User: How does this antibody Fv sit on its target, a DUF306 domain-containing protein from Usitatibacter rugosus?

Target: MPEPVTLAGTGWTVPGAANPGAAARLEFSTTGRVTGFTGCNMLTGSYTYDGDRLEVAAATTKRACLGAGNEAEALMLAILAGRPRAAISGNKLILTTPDGKRLELDRN

Starting design: VH: QVQLVQSGAEVRKPGASVTVSCKTSGYTFTDYFVVWVRQAPGQGLEWMGVIDPDDGETYFAQKFKGRVTLTRDTSTSTVFMELSSLRSDDTAIYYCAREGTYDDTDYITKYLDFWGQGTLVTVSS VL: DIVMTQSPLSLPVTPGEAASISCRSSQSLPLLNSHSRLDWYLQKPGQSPQLLIYLALIRYTGVPHRFSGSGSGTEFTLKISRVEAEDVGVYYCMQSLFTSTFGQGTKVEIK

Predicted structure:
């Protein structure tokens, strides 16, 4: 019997950013709120996780970015909009959409 | 009255370089990205790359990396596209376009709302 | 790269007829809150392209209401409810998820 994935009360950071402030990140509250940074914009909204798919309804700030910040944001928003499955293995969270988009994050 | 006005037609031999200018007016130059798109004769549109005129940062389609250089001159509100090591299949109309990043009611957009008139570049031996 | 495939590539129409153009992407183009990173352009003969629809669904300012966009995921449609003579030209979809790519174009002409 696989252990249930628990997102509530967890925080995660995408590795590889040029500096800590540039790193994309997500925090899932125990009350169904999600907050984060896309790599370009601040993100806030709500989430549900039914044990299979993550659902996110969120808004971002409206800063324009180019290069690495834009790439990070594009991936994170596509993942969150894509109803991804979540898998936790040790200190890693892996979000995977049905069409195979994948985002790997490190536990805070 | 947003306008993007491009430099005139160019003829080059294979192996040369070409530069096309795109002079903007009617908006704050550094507030919007500028995208370059080309169209070979009788063919469709091909996205080449983008420049942020505020800081000069650029990003390119993989096909054009290493051959395309985008620069700008903020004092003249002008973007420049240089394509090097020209081949005959680079013959095309080259367009600059303004990228609209956001609208008032929506999140992030990347639509191309104003376009230059196009510049024909002909590469022939 | 995300490949965009349009159909049909050629669409002869009679004025007043409805027209429908399909665009399929090699991967989904989602954005939050049910938007998709898919835009539509028209290039009239001898002109630069002009924006019609953005985020798959939203008409750009000044675009006639006979143009509408629909679709999500990997399949998108542009519809013209009653084609007018001024609507002739080549229609392109463009995805902007990471870098941008255009479809091959659909040439609409009066038959």
């Amino acid at each position: 019997m696989p252990e249930p994935v628990t997102l509530a009360g967890t925080g995660w950071t995408v590795p590889g950013a040029a500096n800590p402030g540039a790193a994309a990140r997500l925090e899932f509250s125990t009350t169904g709120r999600v907050t984060g940074f896309t790599g370009c914009n601040m993100l806030t909204g709500s989430y549900t996780y039914d044990g299979d798919r993550l659902e996110v309804a969120a808004a971002t700030t409206k800063r324009a970015c180019l290069g690495a910040g834009n790439e990070a944001e594009a991936l994170m928003l596509a993942i969150l909009a894509g109803r991804p499955r979540a898998a936790i293995s040790g200190n890693k969270l892996i979000l995977t959409t049905p069409d195979g988009k994948r985002l790997e994050l490190d536990r805070n | 009255q947003v306008q993007l006005v491009q430099s005139g037609a160019e003829v080059r031999k294979p192996g040369a370089s070409v530069t096309v200018s795109c002079k903007t007016s009617g908006y704050t130059f550094t507030d919007y990205f500028v995208v370059w798109v080309r169209q070979a004769p009788g063919q469709g549109l091909e996205w080449m790359g983008v420049i942020d005129p505020d800081d000069g940062e650029t990003y390119f389609a993989q096909k054009f990396k290493g051959r395309v250089t985008l620069t700008r001159d903020t004092s003249t509100s002008t973007v420049f596209m240089e394509l090097s090591s020209l081949r005959s299949d680079d013959t095309a109309i080259y367009y600059c376009a303004r990228e609209g990043t956001y609208d008032d009611t929506d999140y992030i957009t990347k639509y191309l709302d104003f376009w230059g008139q196009g510049t024909l570049v002909t590469v022939s031996s | 790269d995300i490949v965009m495939t349009q159909s049909p590539l050629s669409l002869p129409v009679t004025p007043g007829e409805a027209a429908s153009i399909s665009c399929r992407s090699s991967q989904s183009l989602p954005l939050l809150n049910s938007h998709s990173r898919l835009d539509w352009y028209l290039q009239k003969p001898g002109q630069s392209p002009q924006l019609l629809i953005y985020l798959a669904l939203i008409r750009y300012t000044g675009v006639p209401h006979r143009f509408s966009g629909s679709g999500s995921g990997t399949e998108f449609t542009l519809k013209i409810s009653r084609v007018e003579a001024e609507d002739v030209g080549v229609y392109y979809c463009m995805q902007s998820l990471f870098t941008s790519t255009f479809g091959q174009g659909t040439k609409v002409e009066i038959k």

Model: All structures and binding effects here are computed predictions, not measurements. H: and L: mark the antibody's heavy and light chains, each numbered sequentially; target residues have no prefix.

CDR-H3 runs along the target's strand at A58 and A59 and the following loop at K62 and A64, while CDR-H1 and CDR-H2 gather around L66. The light chain covers a helical face from A74 to A81, and CDR-L1 also hydrogen-bonds to A58, D99 and K101.

User: What does H:F33→L/H:Y107→F do?

Model: The modelled interaction gets stronger, and this design becomes the parent. In CDR-H1, the smaller leucine keeps A64 but gives up C65 and L66. In CDR-H3, position 107 loses its hydrogen bond to the A58 backbone, and its ring now lies against A58 and T60 as well as A59. L:S28 also loses its backbone hydrogen bonds to D99 and K101. Closer ring packing may outweigh these losses, but either substitution could be responsible.

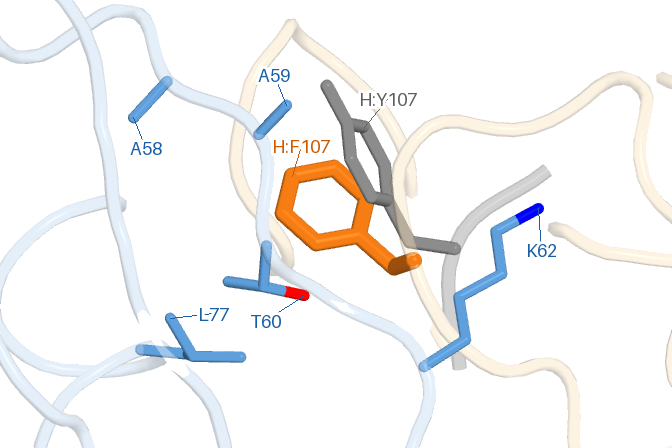
H:Y107→F beside A58, A59 and T60, with the old side chain gray, the new one orange and target residues blue. In every panel, a dashed line is a polar contact in that particular model; some don't hold up in repeat predictions, and the text doesn't count them.

User: And H:D52→V/H:F107→D/H:I108→Y?

Model: The predicted effect is strongly negative, with no reliable placement of the antibody. In the parent, H:D52 only grazes L66, H:F107 covers the strand, and H:I108 rests against K62 and A64. Replacing the ring with a small charged group could be costly, as could crowding at 108, but the effects cannot be separated.

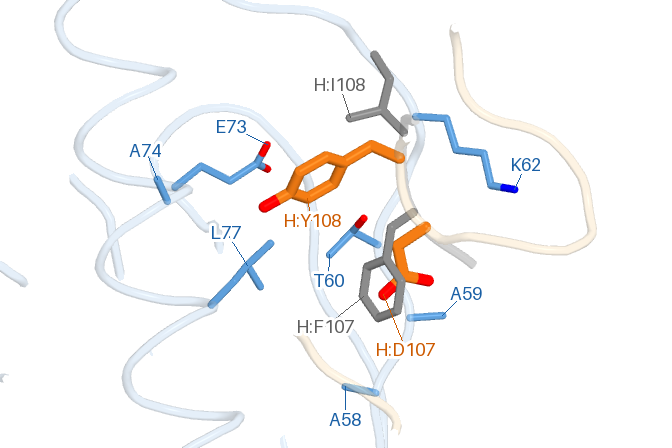
H:F107→D/H:I108→Y near A58, A59, T60 and K62.

User: What about L:N33→Y?

Model: The modelled interaction becomes much weaker, and the pose is uncertain. This CDR-L1 asparagine hydrogen-bonds to the A58 backbone. A long, rigid tyrosine probably cannot present its polar group in the same place.

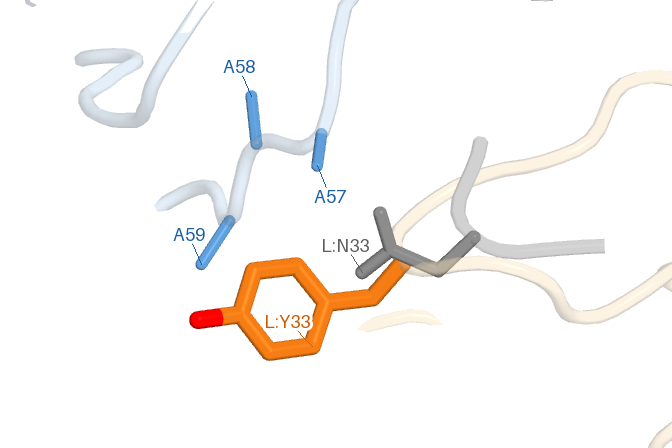
L:N33→Y next to A57, A58 and A59.

User: How does H:I108→S/L:L97→R fare?

Model: Its predicted effect is very negative, and no trustworthy complex emerges. Serine removes much of the nonpolar surface that meets K62 and A64. Arginine brings length and charge to a CDR-L3 position that only brushes A74. This design alone cannot say which matters.

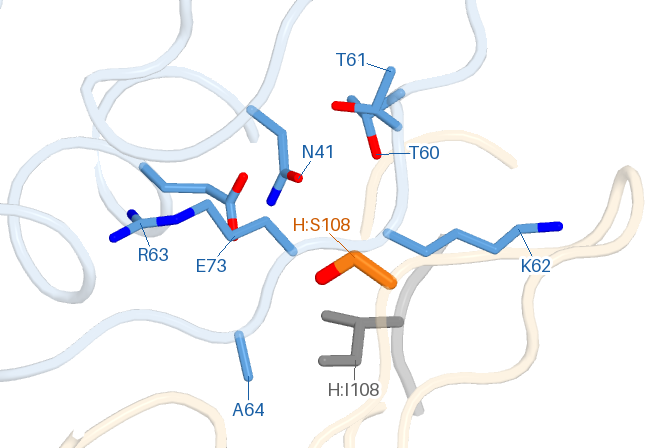
H:I108→S beside K62, R63 and A64.

User: What happens with H:L33→Y?

Model: The modelled interaction gets weaker. Tyrosine keeps the contact with A64, reaches L66 and hydrogen-bonds to the C65 backbone, while H:V50 loses its contact with L66. The ring may disturb its neighbour's fit, so added contacts need not mean a gain.

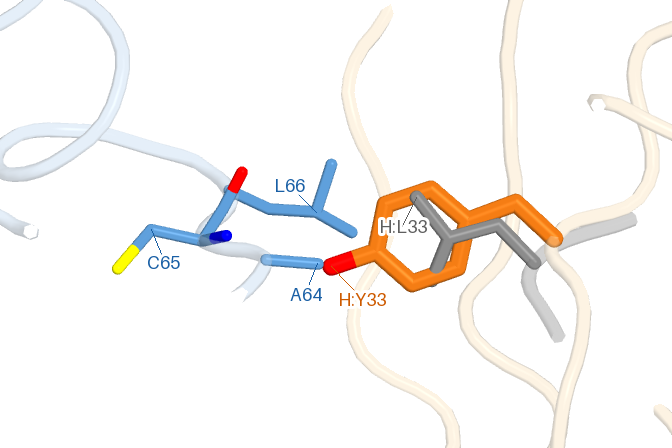
H:L33→Y against A64, C65 and L66.

User: And H:D106→T/L:P30→A/L:L31→D?

Model: The predicted effect is sharply negative, leaving the binding position unresolved. In the parent, H:D106 touches A59 and pairs its backbone with that of T60, while L:P30 and L:L31 meet A78 and L77. Aspartate seems a poor partner for L77, and the other substitutions could reshape their loops, but none is tested alone.

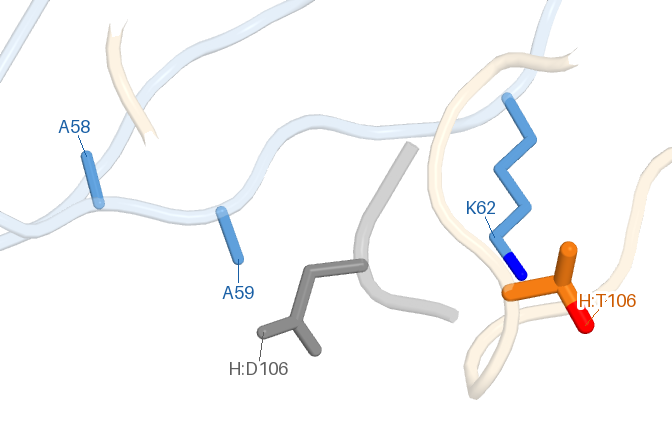
H:D106→T laid onto the earlier design's pose, near A58, A59 and K62.

User: What comes of H:E57→D/H:I108→S?

Model: The modelled interaction is essentially unchanged, so the parent stays. Aspartate in CDR-H2 settles against L66, which glutamate only skims. Serine keeps K62 but loses A64. Since serine is tolerated here, L:L97→R looks the likelier cause of the earlier drop, although H:E57→D could be compensating.

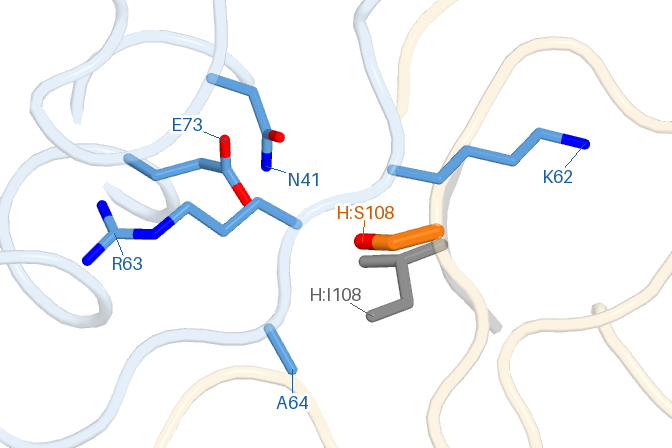
H:I108→S with K62, R63 and A64.

User: What does L:L32→P do?

Model: The predicted effect is positive, making this the new parent. Leucine touches V56, L77, L80 and A81; proline keeps L77 and A81, and H:F107 now reaches L77 too. Proline's compact ring may steady CDR-L1 and let the phenylalanine approach the helix.

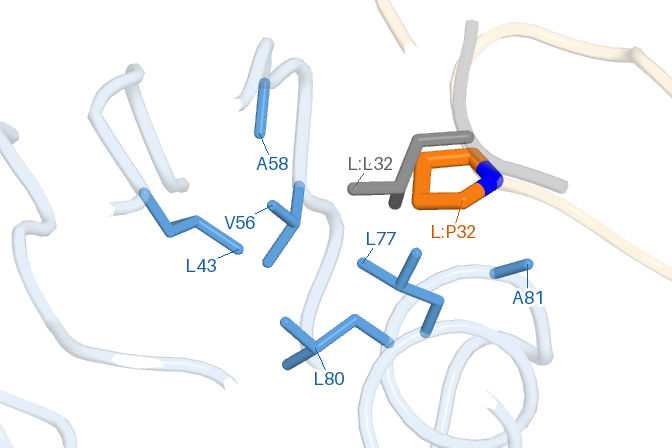
L:L32→P among V56, L77, L80 and A81.

User: How about H:F107→T?

Model: The modelled interaction weakens drastically, and the antibody has no dependable pose. Phenylalanine bridges A58, A59 and T60 on the strand and L77 on the helix. Threonine is probably too short and polar to fill that space.

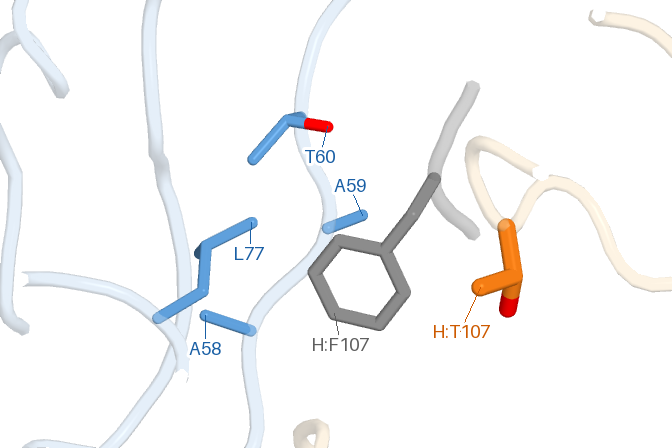
H:F107→T near A58, A59, T60 and L77.

User: And H:Y59→N/L:N33→S?

Model: A large negative effect is predicted. The CDR-H2 tyrosine lies against G67, whereas asparagine merely skims L66. On the light chain, serine loses the hydrogen bond to the A58 backbone and hardly reaches that residue. Both replacements appear too short, though their shares of the loss are unknown.

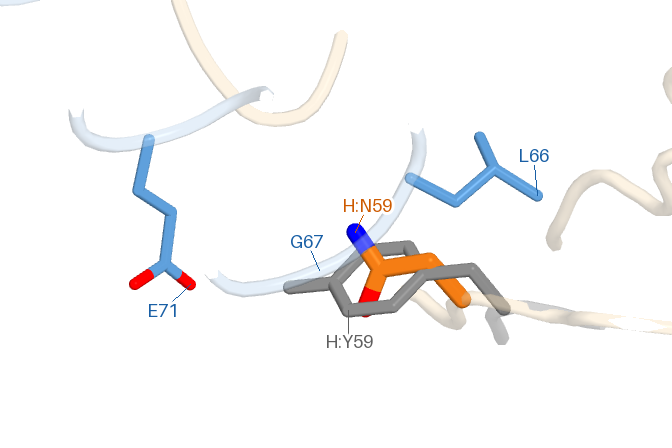
H:Y59→N near L66, G67 and E71.

User: What follows from H:D52→N/H:I108→L/L:P30→L?

Model: The modelled interaction gets much stronger, and this design takes over as parent. The local contacts explain little: position 52 stays at the fringe of A64 and L66, position 108 still meets K62 and A64, and L:L30 loses A78 and only grazes A81.

Nearby, L:P32 gains a backbone-to-backbone hydrogen bond with A58 and a contact with L80. H:Y59 leaves G67, and the hydrogen bonds from H:Y102 to K62 and L:S28 to D99 disappear. Removing the proline at L:30 may let CDR-L1 seat better, but no substitution can be credited individually.

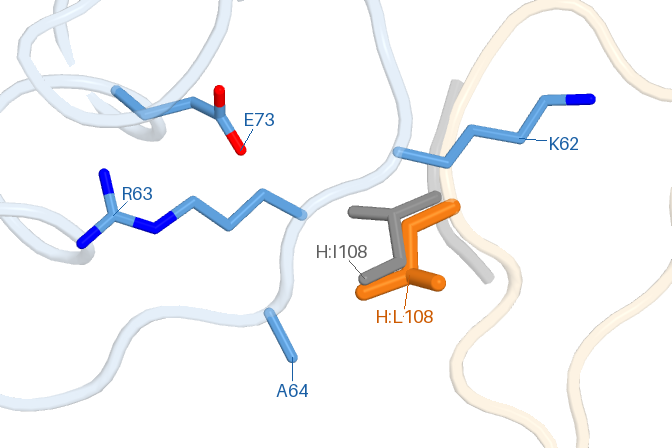
H:I108→L beside K62, R63 and A64.

User: What about H:F107→Y/L:P32→L?

Model: The predicted effect of restoring these starting residues is heavily negative. Tyrosine keeps L77 but loses A58, A59 and T60. Leucine touches A58, L77, L80 and A81, yet the backbone hydrogen bond to A58 is gone. H:Y59 trades its L66 contact for a hydrogen bond to E71, H:Y102 meets K62, and L:Q27 loses its bond to K101. The looser hold on the strand plausibly explains the result.

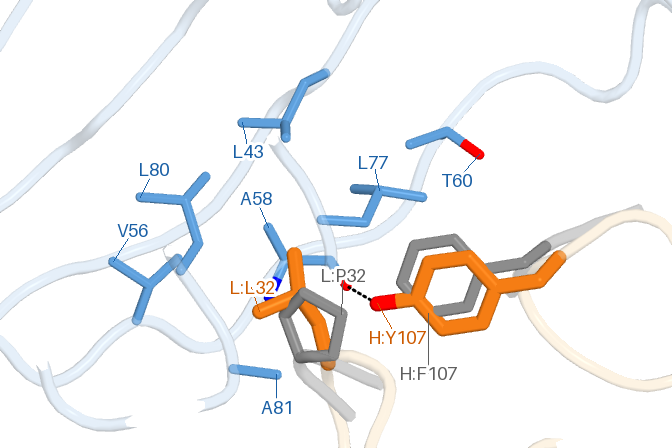
L:P32→L and H:F107→Y around A58, T60, L77, L80 and A81.

User: And H:L108→T/H:K110→V?

Model: The modelled interaction is far weaker, with no credible docking arrangement. Threonine offers K62 and A64 less nonpolar surface, and valine cannot reproduce lysine's hydrogen bond to N70. The earlier tolerance of serine at 108 points toward the lost lysine, though that tolerance comes from a different parent.

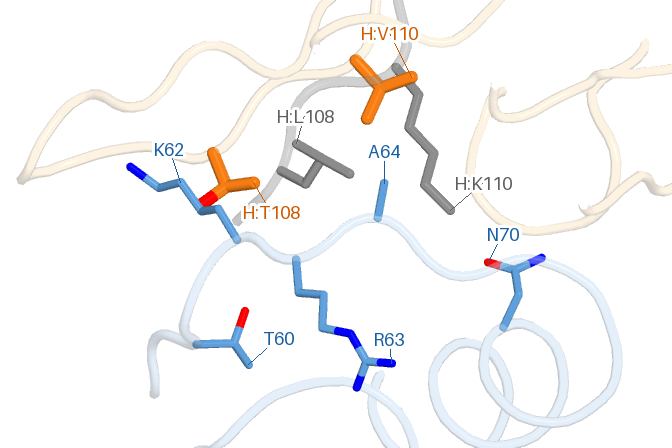
H:L108→T/H:K110→V laid onto the earlier design's pose, near K62, A64 and N70.

User: What does L:P32→K do?

Model: The predicted effect is severely negative, and the complex cannot be placed with confidence. Proline nestles against L77, L80 and A81 while its backbone bonds to A58. Lysine would bring a flexible, charged side chain to this nonpolar patch and probably loosen the loop.

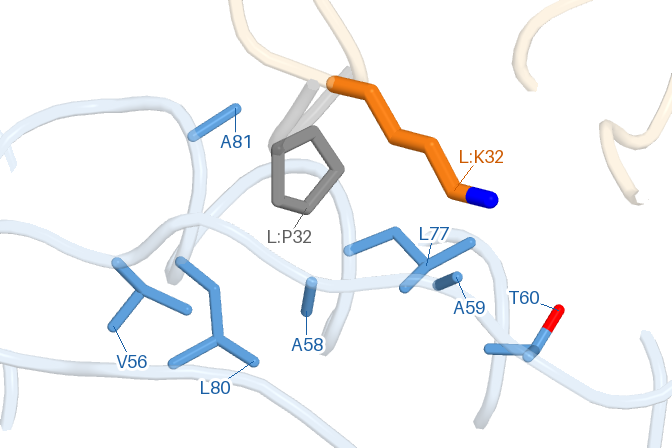
L:P32→K laid onto the earlier design's pose, near A58, L77, L80 and A81.

User: Which design comes out best overall?

Model: The one carrying H:F33→L/H:D52→N/H:Y107→F/H:I108→L/L:P30→L/L:L32→P. Its modelled interaction is much stronger than the starting design's, and its interface is confidently predicted.

Final design: VH: QVQLVQSGAEVRKPGASVTVSCKTSGYTFTDYLVVWVRQAPGQGLEWMGVINPDDGETYFAQKFKGRVTLTRDTSTSTVFMELSSLRSDDTAIYYCAREGTYDDTDFLTKYLDFWGQGTLVTVSS VL: DIVMTQSPLSLPVTPGEAASISCRSSQSLLLPNSHSRLDWYLQKPGQSPQLLIYLALIRYTGVPHRFSGSGSGTEFTLKISRVEAEDVGVYYCMQSLFTSTFGQGTKVEIK

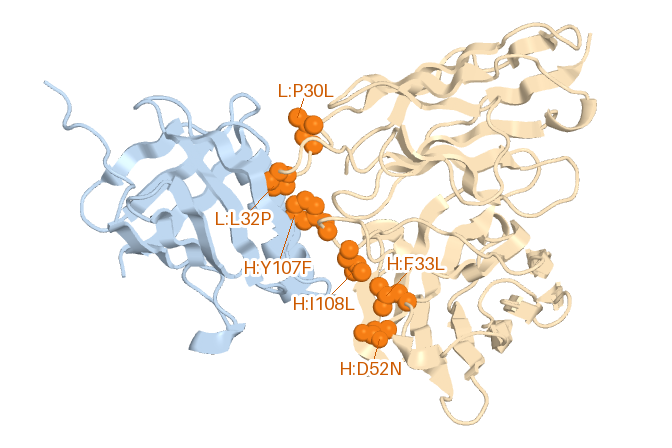
The whole final complex, with the target pale blue, the binder pale orange and side chains that differ from the start as orange spheres.

User: So what does this target want from a binder?

Model: The predictions favor nonpolar side chains where the A58–T60 strand meets the helical face at L77, L80 and A81: phenylalanine at H:107 spanning both, and compact proline at L:32. Backbone hydrogen bonds accompany them, from L:P32 to A58, H:D106 to T60, and H:D103 and H:T105 to K62.

On the target's loop, they favor leucine over tyrosine at H:33 and accommodate leucine at H:108, with H:V50, H:E57 and H:Y59 around L66. L:F98 covers A74 and L75. Asparagine at L:33 looks worth keeping, as do H:Y59 and the H:K110 bond to N70, though the evidence for those two comes from combined substitutions.

The predictions argue against small polar residues at H:107, a lysine at L:32, and tyrosine at position 33 of either chain.